User: How does this minibinder sit on its target, dTDP-4-dehydrorhamnose 3,5-epimerase from Actinomycetes?

Target: MKYTPTKVAGVTIIDLELRRDHRGFTWRSFCARDFAAHGLNLDVAQTNIVFNYTRGTVRGLHRTVPPHAEATLLRCTRGAIVAAAVDVRPDSLTYGDHVMIELAADDHRTLFLPPYVAHGFQTLVDDTEVTYHTSGRHAAAEEQGLRWDDPEFGVTWPIPVTVISEQDASWPSAQTRLAPMEQVAPCLSR

Starting design: SYEALIKLRDALKKEPDLTSKEFVKKYYKKYKEAIEELKKTPEFKNVLLDWFDVYLFLKRSINQ

Folding the sequences together gives this model.
């Protein structure tokens, strides 16, 4: 496996090593020992498969917050996506940076996402399948959403959004969260 | 209870050109515990989710 660091600290592109013969090919998509040797810690507890009918579907952005550490290994298993990772970790050297990584099924690559990094994807073709391997027990109550088009992040999605859940469309931007506070934060007006 | 926010606002007034990244790098370690306590209050628990919210809140308060 080939490990390529990204602009966001700990977010890592992993290119899979194919072994070919006349029947096709095989590869190792995960190896805990090799991951640990590259500073990647993933104790897989769950694998989830997400299928998307429509090109331009957005899911995210999502992250866990302390103390709920969840690392993720993400792969496009059918079709193609652009994955987004936004560094909202205040103690990270790459705080405030983001990356956009194309993952297609025939690229044979995965993306490692360390805990607390906000992430999501947009599908580039119809009938796109994404597989998530996560550490720890995934609990929706421990996951926080961040708005997919929040200007604070500077994420630019490659195509217009076609499908997004009501929940993901409803996460407020930072500016929207702050709008009511102009009238109810008198402690700072003095 | 709002002392940390007042100190951070005053610091940002003295250095108005700090970006969100520079502000968080400079002040996170010193004020993280005070800000975490403030995020538990009813006034801020849905507003100050992350440190970019702290930065944006203070910048807006200075411009009022």
């Amino acid at each position: 496996m080939k490990y390529t660091p990204t602009k966001v600290a700990g977010v890592t592109i992993i290119d899979l090593e194919l072994r070919r013969d006349h029947r096709g090919f095989t590869w190792r998509s995960f190896c805990a020992r090799d991951f640990a040797a590259h500073g990647l810690n993933l104790d897989v507890a769950q694998t989830n498969i997400v299928f998307n009918y429509t090109r331009g579907t957005v899911r995210g952005l999502h992250r866990t917050v302390p103390p709920h550490a969840e690392a993720t290994l993400l792969r496009c298993t059918r079709g193609a996506i652009v994955a987004a990772a936004v560094d909202v970790r205040p103690d990270s050297l790459t705080y405030g940076d983001h990356v956009m990584i194309e993952l297609a099924a025939d690229d044979h690559r995965t993306l490692f996402l360390p805990p607390y990094v906000a992430h999501g994807f947009q599908t580039l073709v119809d009938d796109t399948e994404v597989t998530y391997h996560t550490s720890g027990r995934h609990a929706a109550a421990e996951e926080q959403g961040l708005r997919w088009d929040d200007p604070e992040f500077g994420v630019t999605w490659p195509i217009p959004v076609t499908v997004i859940s009501e929940q993901d469309a409803s996460w407020p931007s930072a500016q929207t969260r702050l709008a009511p506070m102009e009238q109810v934060a008198p402690c700072l007006s003095r | 209870s709002y002392e940390a926010l007042i100190k951070l606002r005053d610091a940002l007034k003295k250095e108005p050109d700090l970006t969100s990244k520079e502000f968080v790098k400079k002040y996170y370690k010193k004020y993280k515990e005070a800000i975490e306590e403030l995020k538990k209050t009813p006034e801020f628990k849905n507003v100050l989710l992350d440190w970019f919210d702290v930065y944006l809140f203070l910048k807006r308060s200075i411009n009022q």

Reply: Its first helix lies against target C187 and L188. The second covers target P90 and Y95, with binder K21 pairing with target D97. A loop reaches target M181, and the third helix combines hydrophobic packing with salt bridges from binder D50, D53 and R60 to target R63, R177 and E182, respectively. All structures and outcomes here are predicted, not measured.

User: What happens with D50P and F52L?

Reply: The pair comes out ahead in the prediction and is carried forward. P50 gives up the salt bridge to target R63. Binder F52 packs against target V88, E152, F153 and A174, whereas L52 only grazes that area. Meanwhile, binder L48 gains a backbone hydrogen bond to target Q144 and packing against L146, and binder E43 meets target Q183. The loop may settle better, but neither edit can be credited alone.

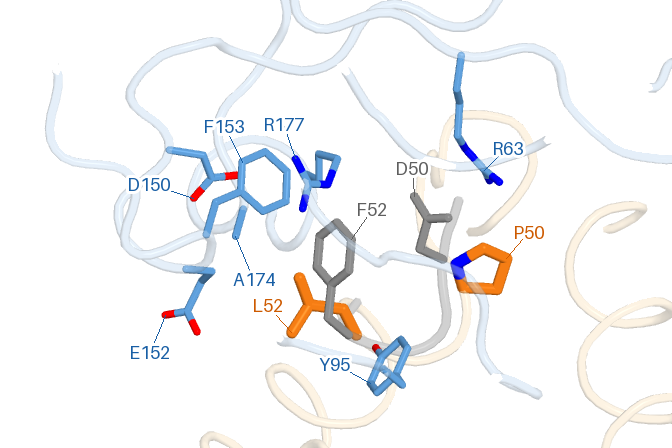
D50P and F52L near target R63, E152 and F153, with old side chains gray, new ones orange and target residues blue. Here and below, any dashes link polar atoms that lie close in one sampled model; the text counts only contacts that most of the models share.

User: What about F44M?

Reply: It falls far behind the best design so far. Binder F44 rests on target M181 and V184, while the methionine variant has no reliable placement. A flexible chain may cover this hydrophobic patch less well than a broad ring.

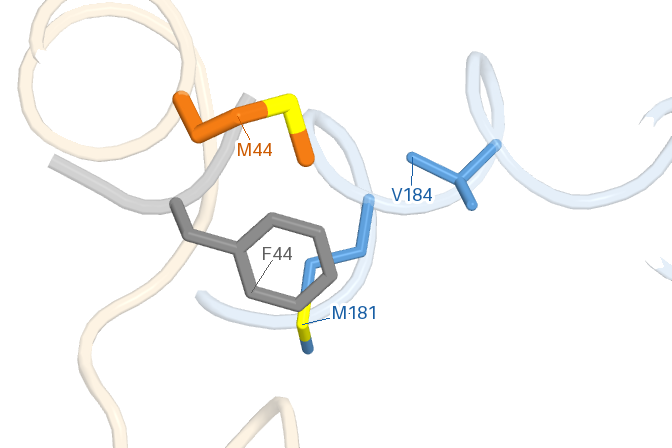
F44M overlaid on the earlier pose, beside target M181 and V184.

User: And S20M with L49F?

Reply: This step comes out behind. M20 turns a glancing contact with target Y95 into packing. Binder L49 nestles against target V88, L146 and F153; F49 trades F153 for R177, and binder L48 loses target L146. The ring may disturb the loop, though the edits' effects cannot be separated.

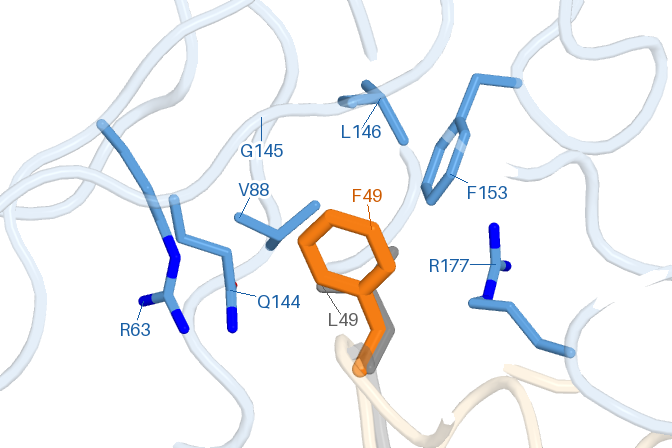
L49F among target V88, L146, F153 and R177.

User: How does L56Y fare?

Reply: The prediction puts it far behind. Binder L56 lies against target E152 and L178, and with tyrosine the complex becomes uncertain. A compact aliphatic side chain probably suits this spot better than a long, polar-tipped ring.

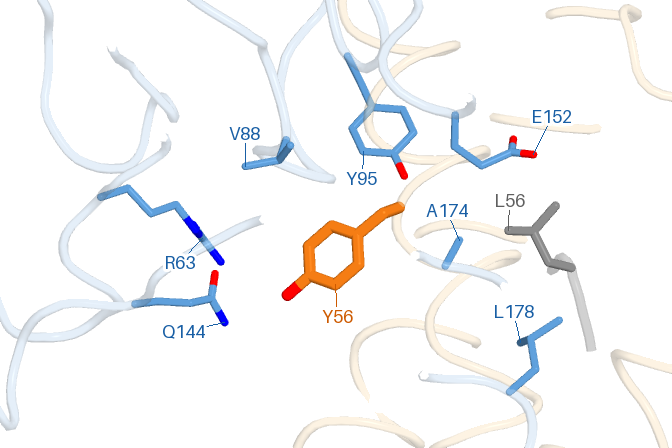
L56Y overlaid on the earlier pose, near target E152 and L178.

User: What does L49A do?

Reply: It lands far behind, without a dependable pose. Alanine removes most of the side chain that meets target V88, L146 and F153, likely leaving that hydrophobic pocket underfilled.

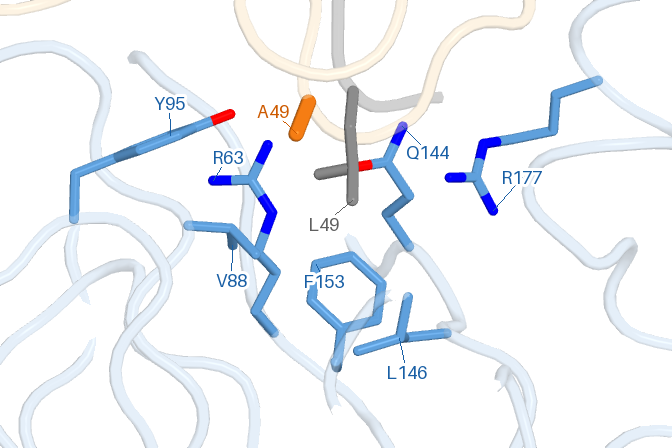
L49A facing target V88, L146 and F153.

User: And L58Q?

Reply: It comes out far behind. Binder L58 only brushes target L188, so its contacts do not explain why the variant cannot be placed with confidence. The leucine may support the binder's own fold.

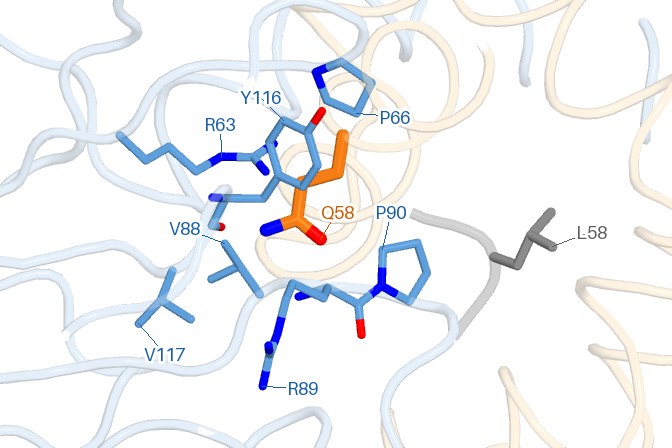
L58Q overlaid on the earlier pose, with target V88, R89 and P90.

User: What comes of V24I?

Reply: It comes out about level, so V24 stays. Both side chains rest on target P90 and Y95, and the extra carbon appears to be tolerated without adding anything.

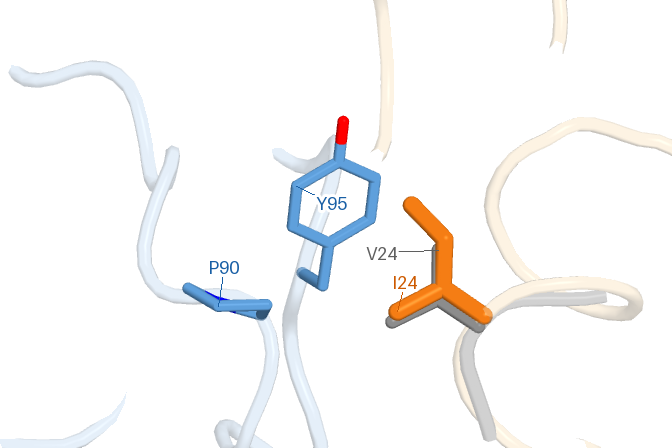
V24I beside target P90 and Y95.

User: How about L48S with R60K?

Reply: Together they drop far behind, and the pose is uncertain. Binder L48 packs against target L146, P172 and R177, while binder R60 lies on target L178 and pairs with E182. Serine offers little hydrophobic surface, and lysine keeps the charge with less reach, so either could be responsible.

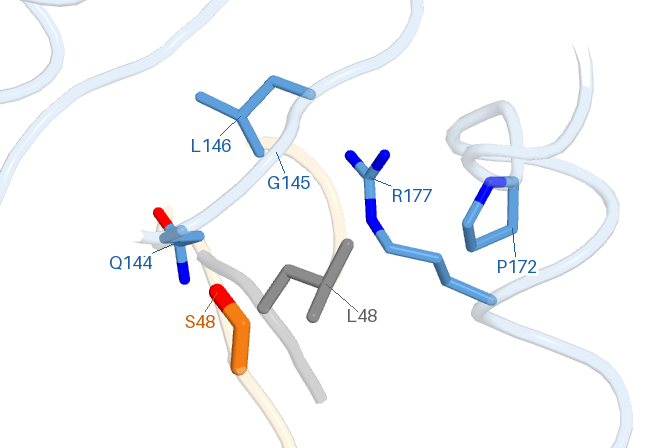
L48S overlaid on the earlier pose, near target L146, P172 and R177.

User: What happens with L49I?

Reply: It is far behind in the prediction. I49 still touches target V88, L146 and F153. Binder L52 gains a backbone hydrogen bond to target Y95, and binder E43 loses target Q183. These shifts hardly explain the large drop; perhaps branching next to the backbone suits the loop poorly.

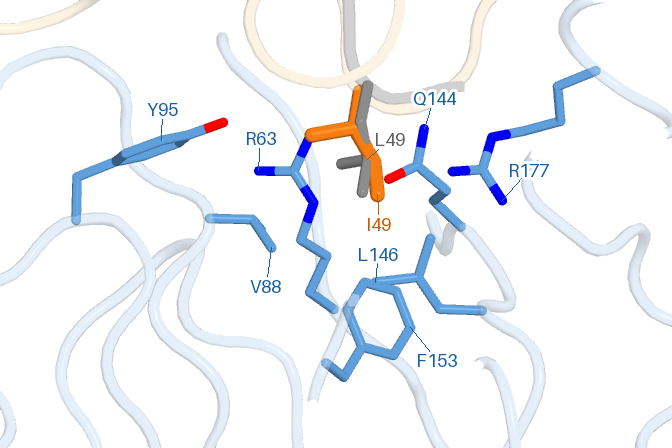
L49I among target V88, L146 and F153.

User: And I6V with L52A?

Reply: That pair ends up far behind, with no trustworthy placement. Binder I6 only skims target C187 and L188, as binder L52 does target Y95, E152, F153 and R177. Both edits remove hydrophobic bulk, but such light contacts leave the cause unclear.

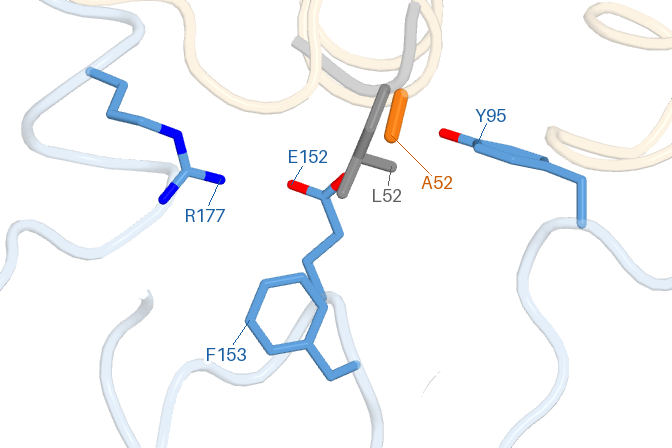
L52A near target Y95, E152, F153 and R177.

User: What does D10E do?

Reply: It comes out ahead, joining D50P and F52L in the best design so far. Neither acid has a lasting contact with the target. Nearby, binder L5 gains packing against target L188, while binder R9 loses its hydrogen bond to that residue's backbone. Glutamate generally favors helices more than aspartate does, so the benefit may come from a steadier first helix.

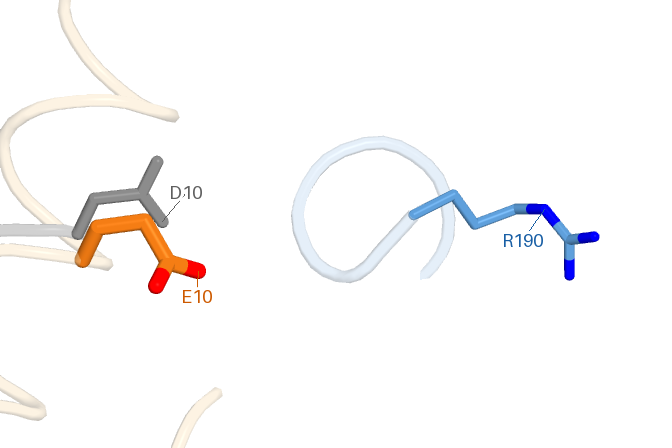
D10E with target R190.

User: How do F44Q and L48I fare?

Reply: They fall far behind the best design so far, and no clear pose emerges. Glutamine puts a polar amide where the ring meets target M181 and V184, while isoleucine reshapes the side chain facing target L146, P172 and R177. Either could unsettle the loop.

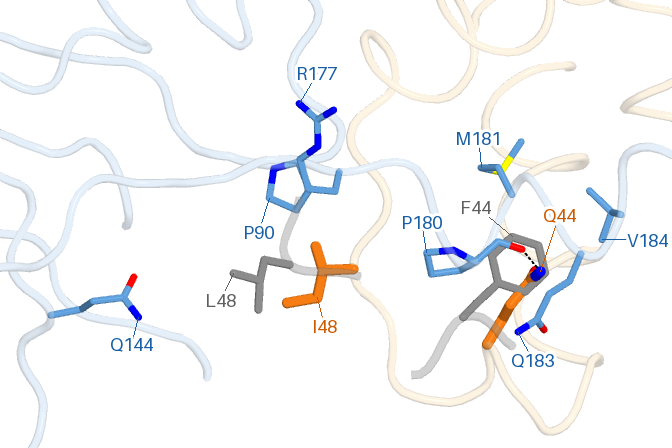
F44Q and L48I near target Q144, R177, M181 and V184.

User: What about W51Y with L52I?

Reply: The prediction leaves them far behind, with the binder's placement in doubt. In the best design so far, W51 covers target P90, and binder L52 now packs against target E152 and A174. A smaller ring may cover the proline less well, or isoleucine may fit the helix poorly.

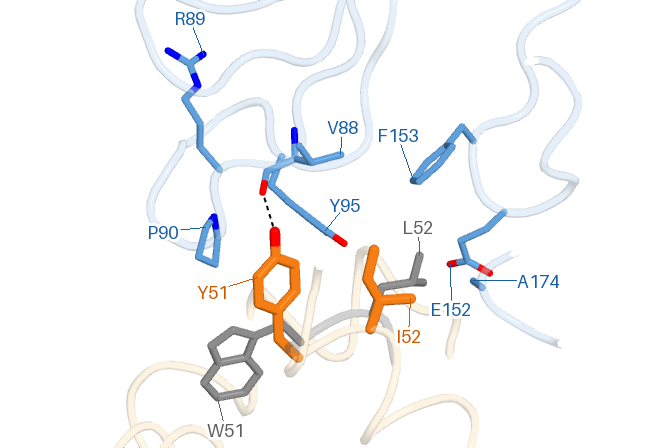
W51Y and L52I near target P90, E152 and A174.

User: And L49I together with L56Y?

Reply: The combination comes out far behind. I49 keeps leucine's partners, while Y56 hydrogen-bonds to target E152 and trades L178 for A174 and Q175. Other contacts form too, but binder Y2, F44 and F57 lose target V184, M181 and A185, respectively. New hydrogen bonds may not make up for that lost packing.

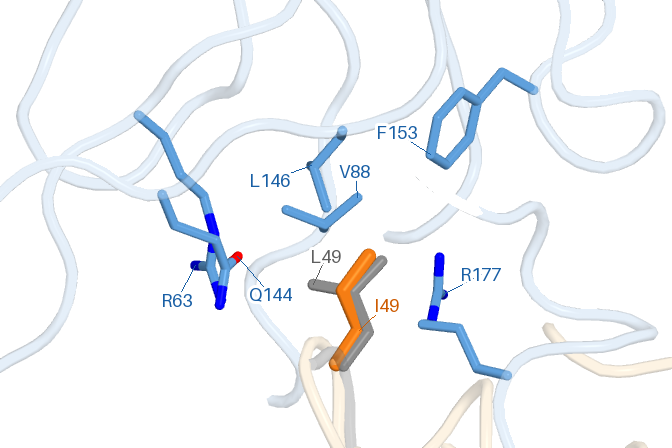
L49I beside target V88, L146 and F153.

User: What comes of D53E?

Reply: It lands far behind. E53 keeps the salt bridge to target R177 and adds packing there, while binder F57 loses target A185. The longer acid might nudge the helix, though the contacts do not clearly account for so large a drop.

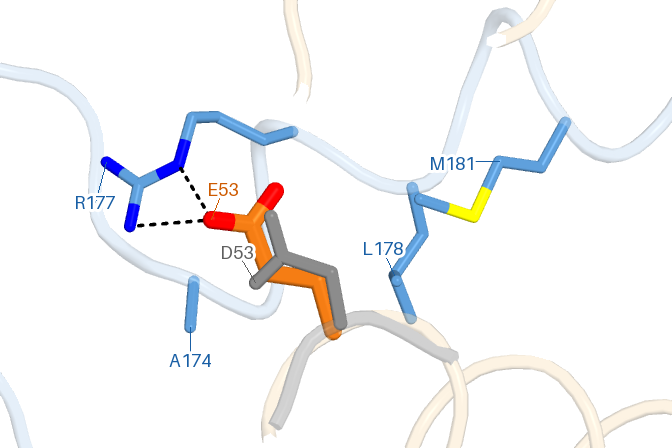
D53E near target A174, R177 and L178.

User: And L48D?

Reply: It comes out far behind, with no convincing pose. Aspartate puts a short, charged group where leucine meets target L146, P172 and R177. Despite the nearby arginine, this spot seems to call for hydrophobic packing.

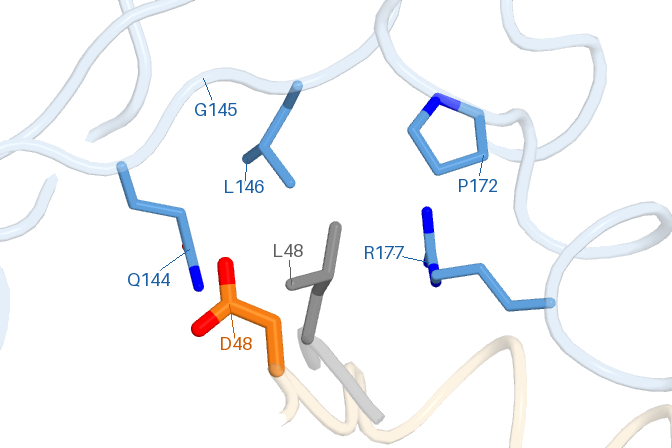
L48D overlaid on the earlier pose, near target L146, P172 and R177.

User: Which design is best overall?

Reply: The one carrying D50P, F52L and D10E, which comes out far ahead of the start and has a confidently predicted interface.

Final design: SYEALIKLREALKKEPDLTSKEFVKKYYKKYKEAIEELKKTPEFKNVLLPWLDVYLFLKRSINQ

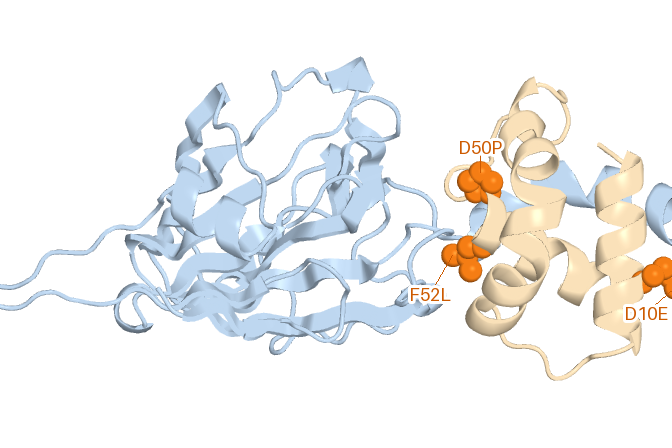
The final complex, with the target pale blue, the binder pale orange and the D10E, D50P and F52L side chains as orange spheres.

User: What does this target want from a binder?

Reply: The predictions favor closely fitted hydrophobic side chains, especially in the binder's loop: aromatic F44 on target M181 and V184, leucine at 48 on target L146, P172 and R177, and leucine at 49 on target V88, L146 and F153. In the third helix, they favor compact L56 against target E152 and L178, the short acid D53 opposite target R177, and binder P50 with L52 as a pair.

The modelled interface also uses binder rings W51 on target P90 and F57 on the target helix from M181 to L188, plus positive K21 and R60 opposite target D97 and E182, though no step isolates these. Binder E10 and L58 are favored despite little direct contact, and position 24 accepts valine or isoleucine.

The predictions argue against methionine at binder position 44, aspartate at 48, a smaller or beta-branched residue at 49, a longer acid at 53, tyrosine at 56 and glutamine at 58. Even a conservative edit that keeps its partners can fall far behind, so fit appears to matter more than added contacts.